Engineer: The target is a type 1 glutamine amidotransferase-like domain-containing protein from Vagococcus.

Target sequence: MAIRYYFSWFDEGLPNSLQQSLSQDLADRTSLVMINGQPSNFAYPELTIVKDKWLEPAGIVFDNYQMIDYRLSKKNAQSLLAEASAIFVCGGITTSLHTFLLDYGLTDIIKQSSAVVMGASAGAINMSAKWLCSKNTGSDITNSSLFTGIGLDDFFFCSKANLSIDDTALLAELLPLSRELNVYVAVKECAIRLMDGNMTTMGDVYLIADAKIHLLAESIST

Starting minibinder sequence: MSEPRIVVERIRSEGDKVIVEVRLGGFDVEIVFRRRRLSSSVLRLLLRASLSREQLRALRRVVRR

Co-folded model of the target and the binder:
Amino acid sequence: MAIRYYFSWFDEGLPNSLQQSLSQDLADRTSLVMINGQPSNFAYPELTIVKDKWLEPAGIVFDNYQMIDYRLSKKNAQSLLAEASAIFVCGGITTSLHTFLLDYGLTDIIKQSSAVVMGASAGAINMSAKWLCSKNTGSDITNSSLFTGIGLDDFFFCSKANLSIDDTALLAELLPLSRELNVYVAVKECAIRLMDGNMTTMGDVYLIADAKIHLLAESIST
Amino acid sequence: MSEPRIVVERIRSEGDKVIVEVRLGGFDVEIVFRRRRLSSSVLRLLLRASLSREQLRALRRVVRR
Repeated sequence: MAIRYYFSWFDEGLPNSLQQSLSQDLADRTSLVMINGQPSNFAYPELTIVKDKWLEPAGIVFDNYQMIDYRLSKKNAQSLLAEASAIFVCGGITTSLHTFLLDYGLTDIIKQSSAVVMGASAGAINMSAKWLCSKNTGSDITNSSLFTGIGLDDFFFCSKANLSIDDTALLAELLPLSRELNVYVAVKECAIRLMDGNMTTMGDVYLIADAKIHLLAESIST
Repeated sequence: MSEPRIVVERIRSEGDKVIVEVRLGGFDVEIVFRRRRLSSSVLRLLLRASLSREQLRALRRVVRR
């Protein structure tokens, strides 16, 4: 079963325990294929951030790096993604990334991949089963909407730079949703790792399930 | 924007866990954390509720145990 990492965002690079976990999991370093979280913005710098600030300090260097966005044909994007040793779904604009993933037919390729799949911010949100687009999650919209994500795992993932569990307007939206699927809320610098149904976490990750809010203990395994 | 009112109804412990029963708007909510793992976010949420002196003492007692 593929290993999955859901990141919030790390301004100061990855903490040591997460670097060690990734170094072990990213054993095949032939190719890292990234998906642009602002797919029409070709000057988007996330490759250099992920490569230079997150992975290389951990000793993780790939033979090949590719960015998938609207510059590529659908066929070429699908082919590159299908052959990836690791996949990184970049942060950006959650709805734009969602549209791109569907338009380019990438969601099934990611779900069926044996590669380690990573995502940060908007990318991690799109990896989940469902996600909330709301002004309380930082969208510029009047009415809240639910979206179907890639569905690598059967839960909601909610993450944003200024998100806090003490935002009662946000909680009022999330609590009813938690009756259908578990809701994970990643505040500040957090990570969730999943392998074979085993979840481990780093940072302050909250689980909302059946209207109960749990602060999860850090448990990134080695 | 209107924010839901927060009312703390009960504070209890179950072993290593502290459980705060809260009414948030129309929802009955349990906030669960391990003793000695009270985050600043949870603390701020609880402080937005009007805790009585009795409730504050109960919280301090169960967090320290």

Analyst: All structures and outcomes here are computed predictions, with no experimental measurement behind them.

Engineer: What does Ile31→Leu do? In the binder's third strand, Ile31 just brushes target Ile213.

Analyst: The calculation disfavors it, so the starting design remains our reference, the best so far. The variant has no reliable placement on the target. Isoleucine branches at its beta carbon, next to the backbone, which suits a strand, and leucine may support that shape less well.

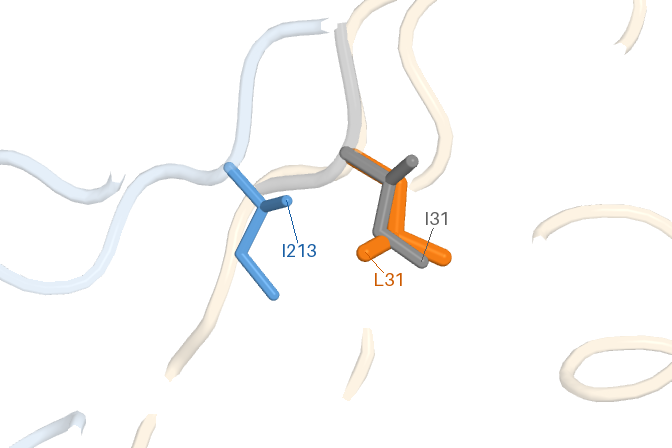
Ile31→Leu beside target Ile213, with the old side chain gray, the new one orange and target residues blue. Here and below, any dashes link polar atoms that lie close in one sampled model; the description keeps to bonds found in a majority of the models.

Engineer: And Leu24→Met? Leu24, in the second strand, rests against target Thr168 and Leu171.

Analyst: That is expected to hurt, and the bound arrangement becomes uncertain. Methionine is also hydrophobic, but its longer, more flexible chain may fit this patch less snugly.

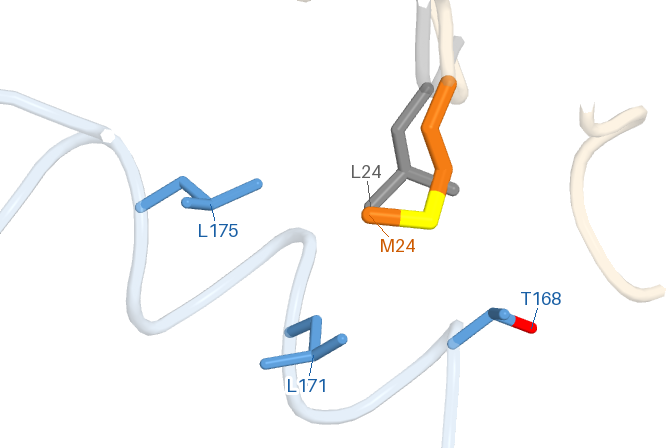
Leu24→Met with target Thr168, Leu171 and Leu175.

Engineer: Binder loop residue Arg37 grazes target Asp204, Leu215, Leu216 and Glu218. How does Arg37→Lys fare?

Analyst: It is disfavored, with no dependable pose. The positive charge is retained, so arginine's reach or its broad hydrogen-bonding head may matter, though such light contacts leave the reason unclear.

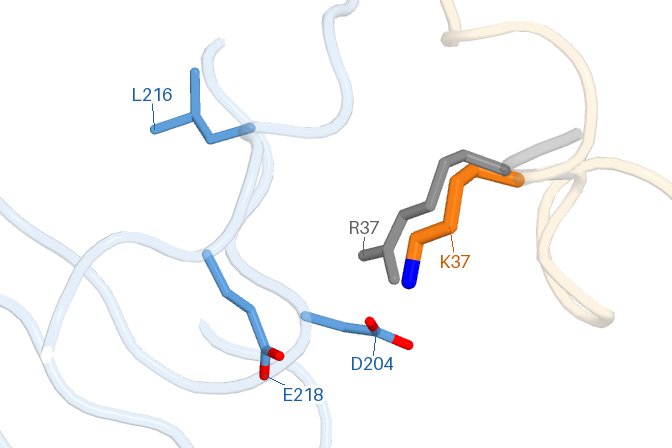
Arg37→Lys with target Asp204, Leu216 and Glu218.

Engineer: What about Ser41→Val? In the binder's first helix, Ser41 hydrogen-bonds to target Ser164 and lies against Ile165.

Analyst: The calculation strongly disfavors it and cannot place the binder with confidence. Valine has no hydroxyl for that hydrogen bond, and its branched side chain may crowd a spot suited to something small and polar.

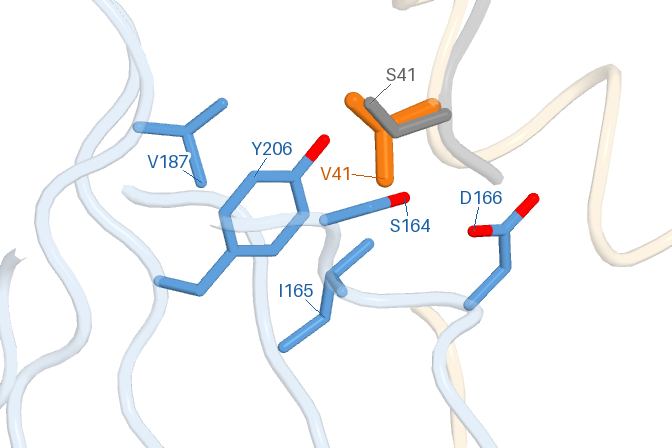
Ser41→Val with target Ser164, Ile165, Asp166, Val187 and Tyr206.

Engineer: Consider Glu30→Asp + Phe33→Glu + Arg34→Lys, all in the third strand. Glu30 pairs its backbone with target Ala211 and Ile213 and forms a salt bridge with Lys212. Phe33 lightly touches target Leu215, as Arg34 does Ala217.

Analyst: Together they are expected to hurt, and no trustworthy pose emerges. Aspartate is shorter and a poorer strand former than glutamate, while position 33 puts a charge near a hydrophobic residue. Either could contribute, but the effects cannot be separated.

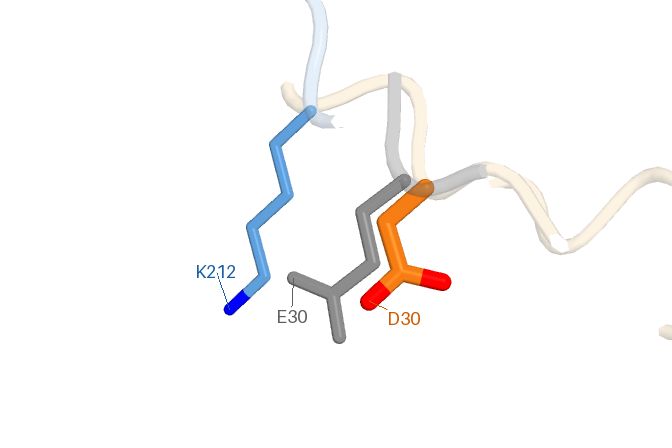
Glu30→Asp with target Lys212.

Engineer: Val42, in the binder's first helix, sits against target Tyr206. What happens with Val42→Leu?

Analyst: It is favored, and this variant becomes the reference. Leu42 keeps target Tyr206 and also reaches Ile165 and Leu215, although binder Ser41 loses its packing against Ile165. The longer side chain probably fills the hydrophobic space among these target residues more completely.

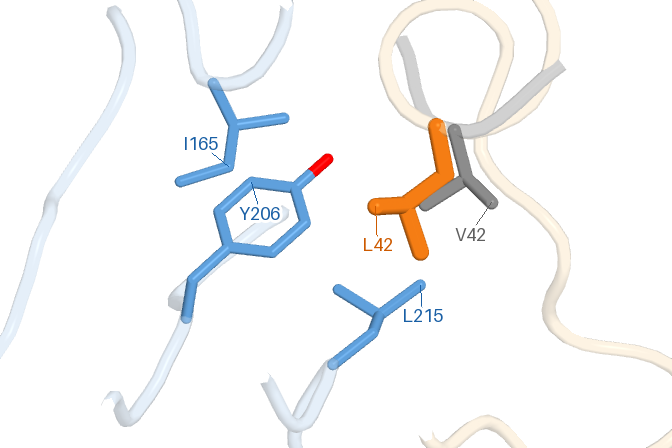
Val42→Leu with target Ile165, Tyr206 and Leu215.

Engineer: In the same helix, Arg44 lies against target Asp166 and forms a salt bridge with it. What of Arg44→Asn?

Analyst: The prediction is about unchanged, so the reference keeps Arg44. Asn44 still touches Asp166 and hydrogen-bonds to it. Elsewhere, binder Pro4 gains a backbone hydrogen bond to target Thr168, and binder Leu24 meets target Ala172. A neutral polar contact can apparently stand in for the salt bridge.

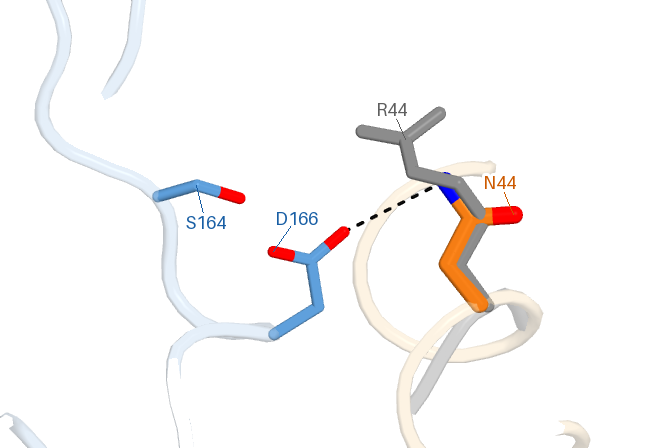
Arg44→Asn with target Ser164 and Asp166.

Engineer: How about Glu3→Leu + Ser39→Phe + Leu42→Phe? In the binder's loops, Glu3 skims target Thr168 and Ser39 hydrogen-bonds to target Tyr206. Leu42 nestles among target Ile165, Tyr206 and Leu215.

Analyst: This combination is expected to hurt badly, leaving the binder's position unresolved. It removes a hydrogen-bonding hydroxyl and brings bulky rings close to target Tyr206, so crowding is plausible, though no single replacement can be blamed.

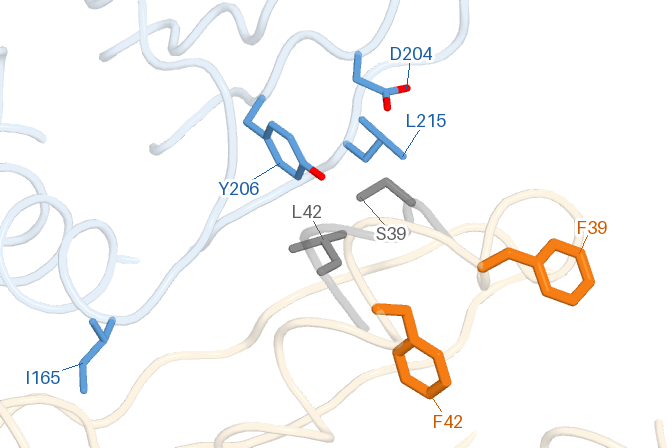
Leu42→Phe + Ser39→Phe with target Ile165, Asp204, Tyr206 and Leu215.

Engineer: What does Arg44→Asp do, given the arginine's salt bridge to target Asp166?

Analyst: It is disfavored by the calculation. Asp44 sets a negative charge beside Asp166, and binder Leu42 loses contact with target Ile165. Since the similarly sized but neutral asparagine is tolerated, repulsion is a likelier cause than the shorter reach.

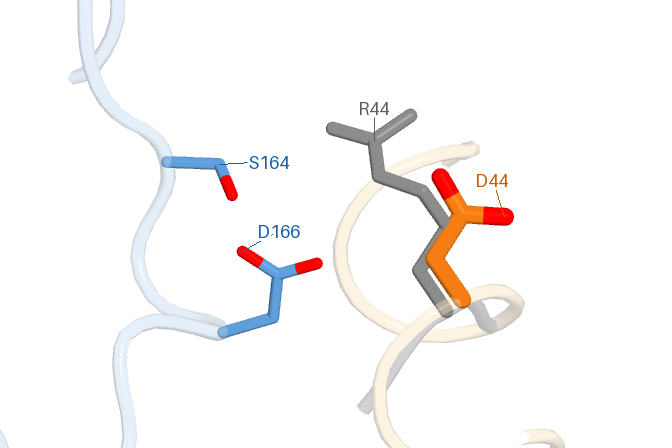
Arg44→Asp with target Ser164 and Asp166.

Engineer: And Ile31→Leu on the present reference, where Ile31 packs against target Ile213?

Analyst: Here it is strongly disfavored, and no convincing complex is predicted. The same replacement has now lost in two backgrounds, which suggests that side-chain shape matters at this strand position, beyond being hydrophobic.

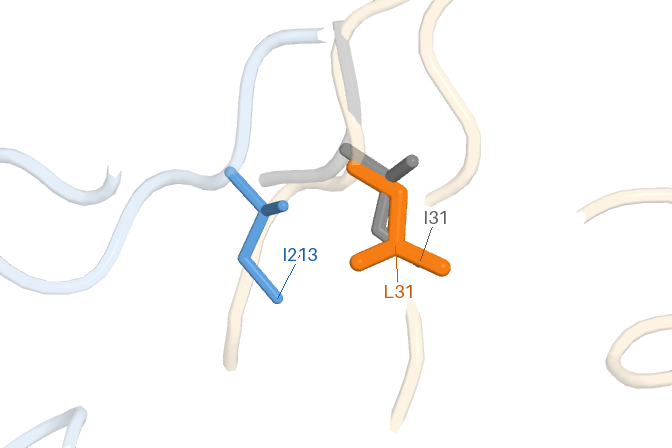
Ile31→Leu with target Ile213.

Engineer: Binder Arg37 now makes only glancing contact with target Leu215 and Glu218. What comes of Arg37→Leu?

Analyst: It is expected to hurt. Leu37 settles against target Ala217, and binder Pro4 and Ile6 gain contacts with target Thr168. However, binder Glu30 loses its backbone bond to target Ala211, and Leu42 parts from target Ile165. Those losses may outweigh the gains. With lysine also disfavored, neither charge nor hydrophobic contact alone seems to replace arginine.

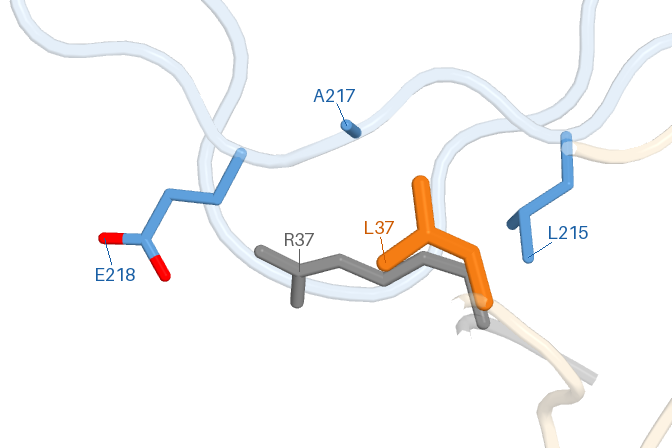
Arg37→Leu with target Leu215, Ala217 and Glu218.

Engineer: What is predicted for Leu42→Arg, where the leucine contacts target Ile165, Tyr206 and Leu215?

Analyst: The calculation disfavors it heavily and gives no reliable pose. Burying a long, charged side chain in this hydrophobic patch is probably costly, even with target Asp204 nearby.

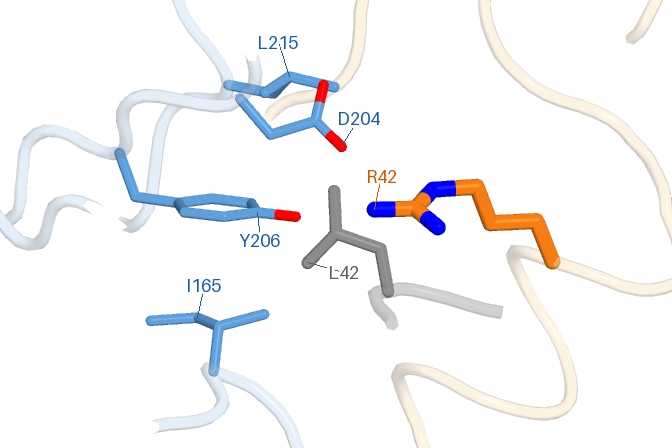
Leu42→Arg laid onto the reference's pose, with target Ile165, Asp204, Tyr206 and Leu215.

Engineer: Take Asp28→Gln + Ile31→Thr + Leu45→Gln. In the third strand, Asp28 grazes target Ala211 and Ile31 rests on target Ile213. In the first helix, Leu45 lies against target Asp166 and Leu171.

Analyst: The set is expected to hurt greatly, and the docking becomes uncertain. Making positions 31 and 45 more polar probably weakens the modelled packing, even though threonine keeps the beta branch. Each replacement's share is unknown.

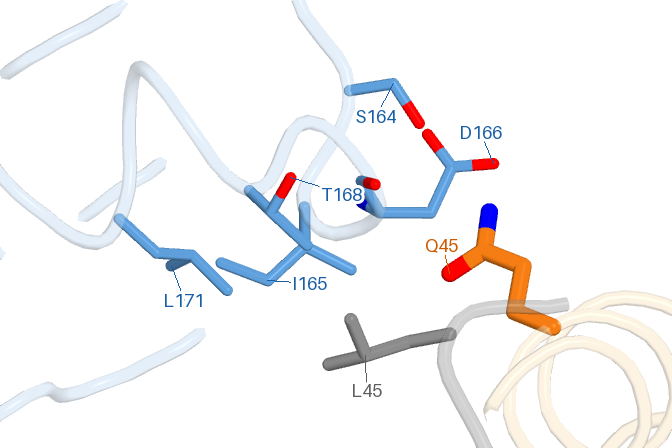
Leu45→Gln laid onto the reference's pose, with target Ser164, Ile165, Asp166, Thr168 and Leu171.

Engineer: What about Leu24→Val + Glu30→Leu + Leu42→Thr? Leu24 touches target Leu171. Glu30 lies along target Lys212, its backbone bonded to Ala211 and Ile213. Leu42 meets target Ile165, Tyr206 and Leu215.

Analyst: This variant is strongly disfavored, without a credible bound arrangement. The shorter side chains at 24 and 42 may leave gaps, and position 30 loses a charge complementary to target Lys212. None of these explanations is isolated here.

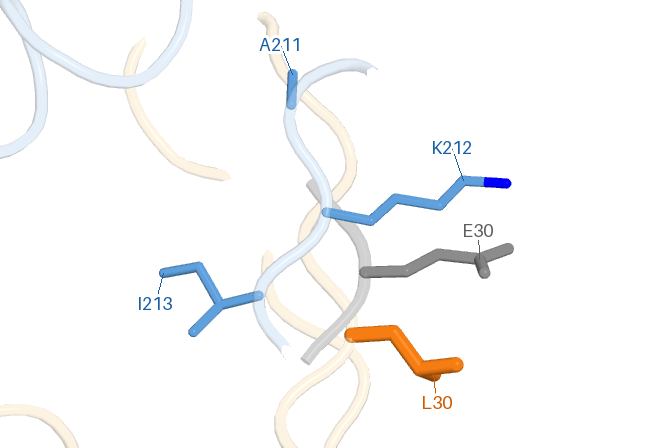
Glu30→Leu with target Ala211, Lys212 and Ile213.

Engineer: Val32, in the binder's third strand, pairs its backbone with target Ile213 and Leu215 and leans on His214. How does Val32→Ile fare?

Analyst: It is strongly favored and becomes the reference, with Leu42 carried along. Ile32 keeps those contacts and adds target Lys212. Binder Pro4 and Leu24 both gain packing against target Ala172, and Pro4 makes a backbone hydrogen bond to target Thr168. The extra carbon likely covers more of the target's strand while preserving the beta branching that suits the pairing.

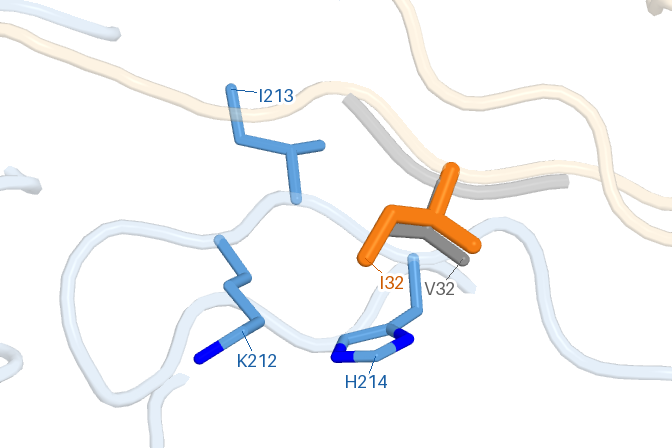
Val32→Ile with target Lys212, Ile213 and His214.

Engineer: And Ser13→Ala + Arg34→Pro + Ser39→Thr? Ser13, in the first strand, has no consistent target contact. Arg34, in the third, brushes target Ala217, and loop residue Ser39 hydrogen-bonds to target Tyr206.

Analyst: They are expected to help, and all three enter the reference. Pro34 rests against target Leu215, Thr39 keeps the bond to Tyr206, and Ala13 still has no steady partner. Binder Leu42 loses contact with target Ile165. Proline's packing and rigidity may contribute, but the credit belongs to the set.

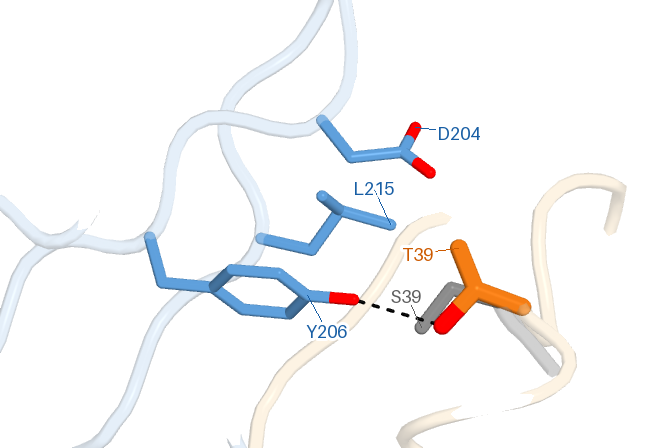
Ser39→Thr with target Asp204, Tyr206 and Leu215.

Engineer: Phe33, in the binder's third strand, now lies against target Leu215. What does Phe33→Ile do?

Analyst: The calculation disfavors it by a wide margin. Ile33 only just reaches Leu215. Although isoleucine suits strands, this position seems to need the reach and broad surface that the ring provides.

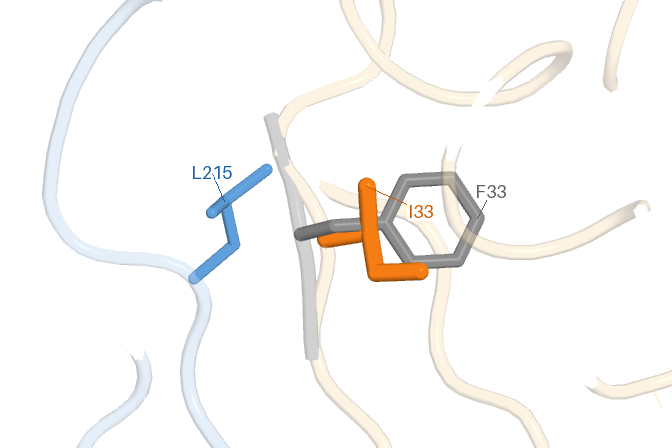
Phe33→Ile with target Leu215.

Engineer: Which design is best overall?

Analyst: The one carrying Ser13→Ala + Val32→Ile + Arg34→Pro + Ser39→Thr + Val42→Leu. It is strongly favored over the start, and its interface is predicted with confidence.

Final sequence: MSEPRIVVERIRAEGDKVIVEVRLGGFDVEIIFPRRRLTSSLLRLLLRASLSREQLRALRRVVRR

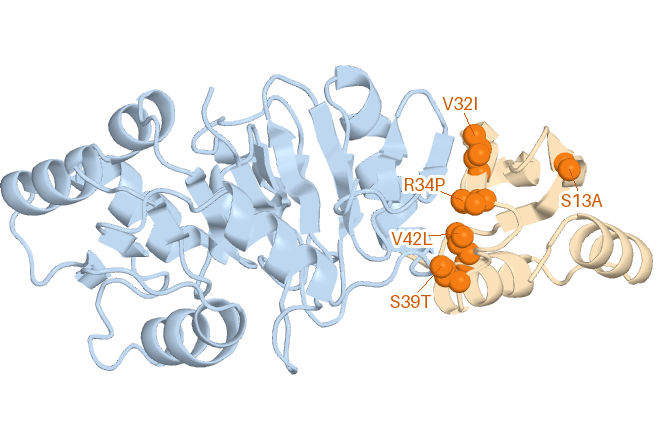
The whole final complex, with the target pale blue, the binder pale orange and side chains that differ from the start as orange spheres.

Engineer: What does this target want from a binder?

Analyst: The predictions favor a binder strand whose backbone, at positions 30 and 32, pairs with target Ala211, Ile213 and Leu215. Along it they prefer beta-branched isoleucine at 31, against target Ile213, and at 32, across target Lys212 and His214. Phenylalanine at 33 covers target Leu215, as does Pro34, though the proline is favored only as part of a set.

They also favor leucine at binder position 42, against target Tyr206 and Leu215. Nearby, small hydroxyl side chains at 39 and 41 hydrogen-bond to target Tyr206 and Ser164 respectively. Arginine is preferred at 37, where it forms a salt bridge with target Asp204 in the final model, and either arginine or asparagine at 44 suits target Asp166. Binder Pro4, Ile6, Leu24, Phe27, Val29 and Leu45 supply nonpolar cover for the target's helical surface from Thr168 to Pro176.

The predictions argue against a negative charge at binder position 44, arginine at 42, valine at 41 and trading the ring at 33 for isoleucine. Even conservative-looking replacements, such as leucine at 31, methionine at 24 or lysine at 37, are expected to hurt, so shape appears to count as much as chemical class.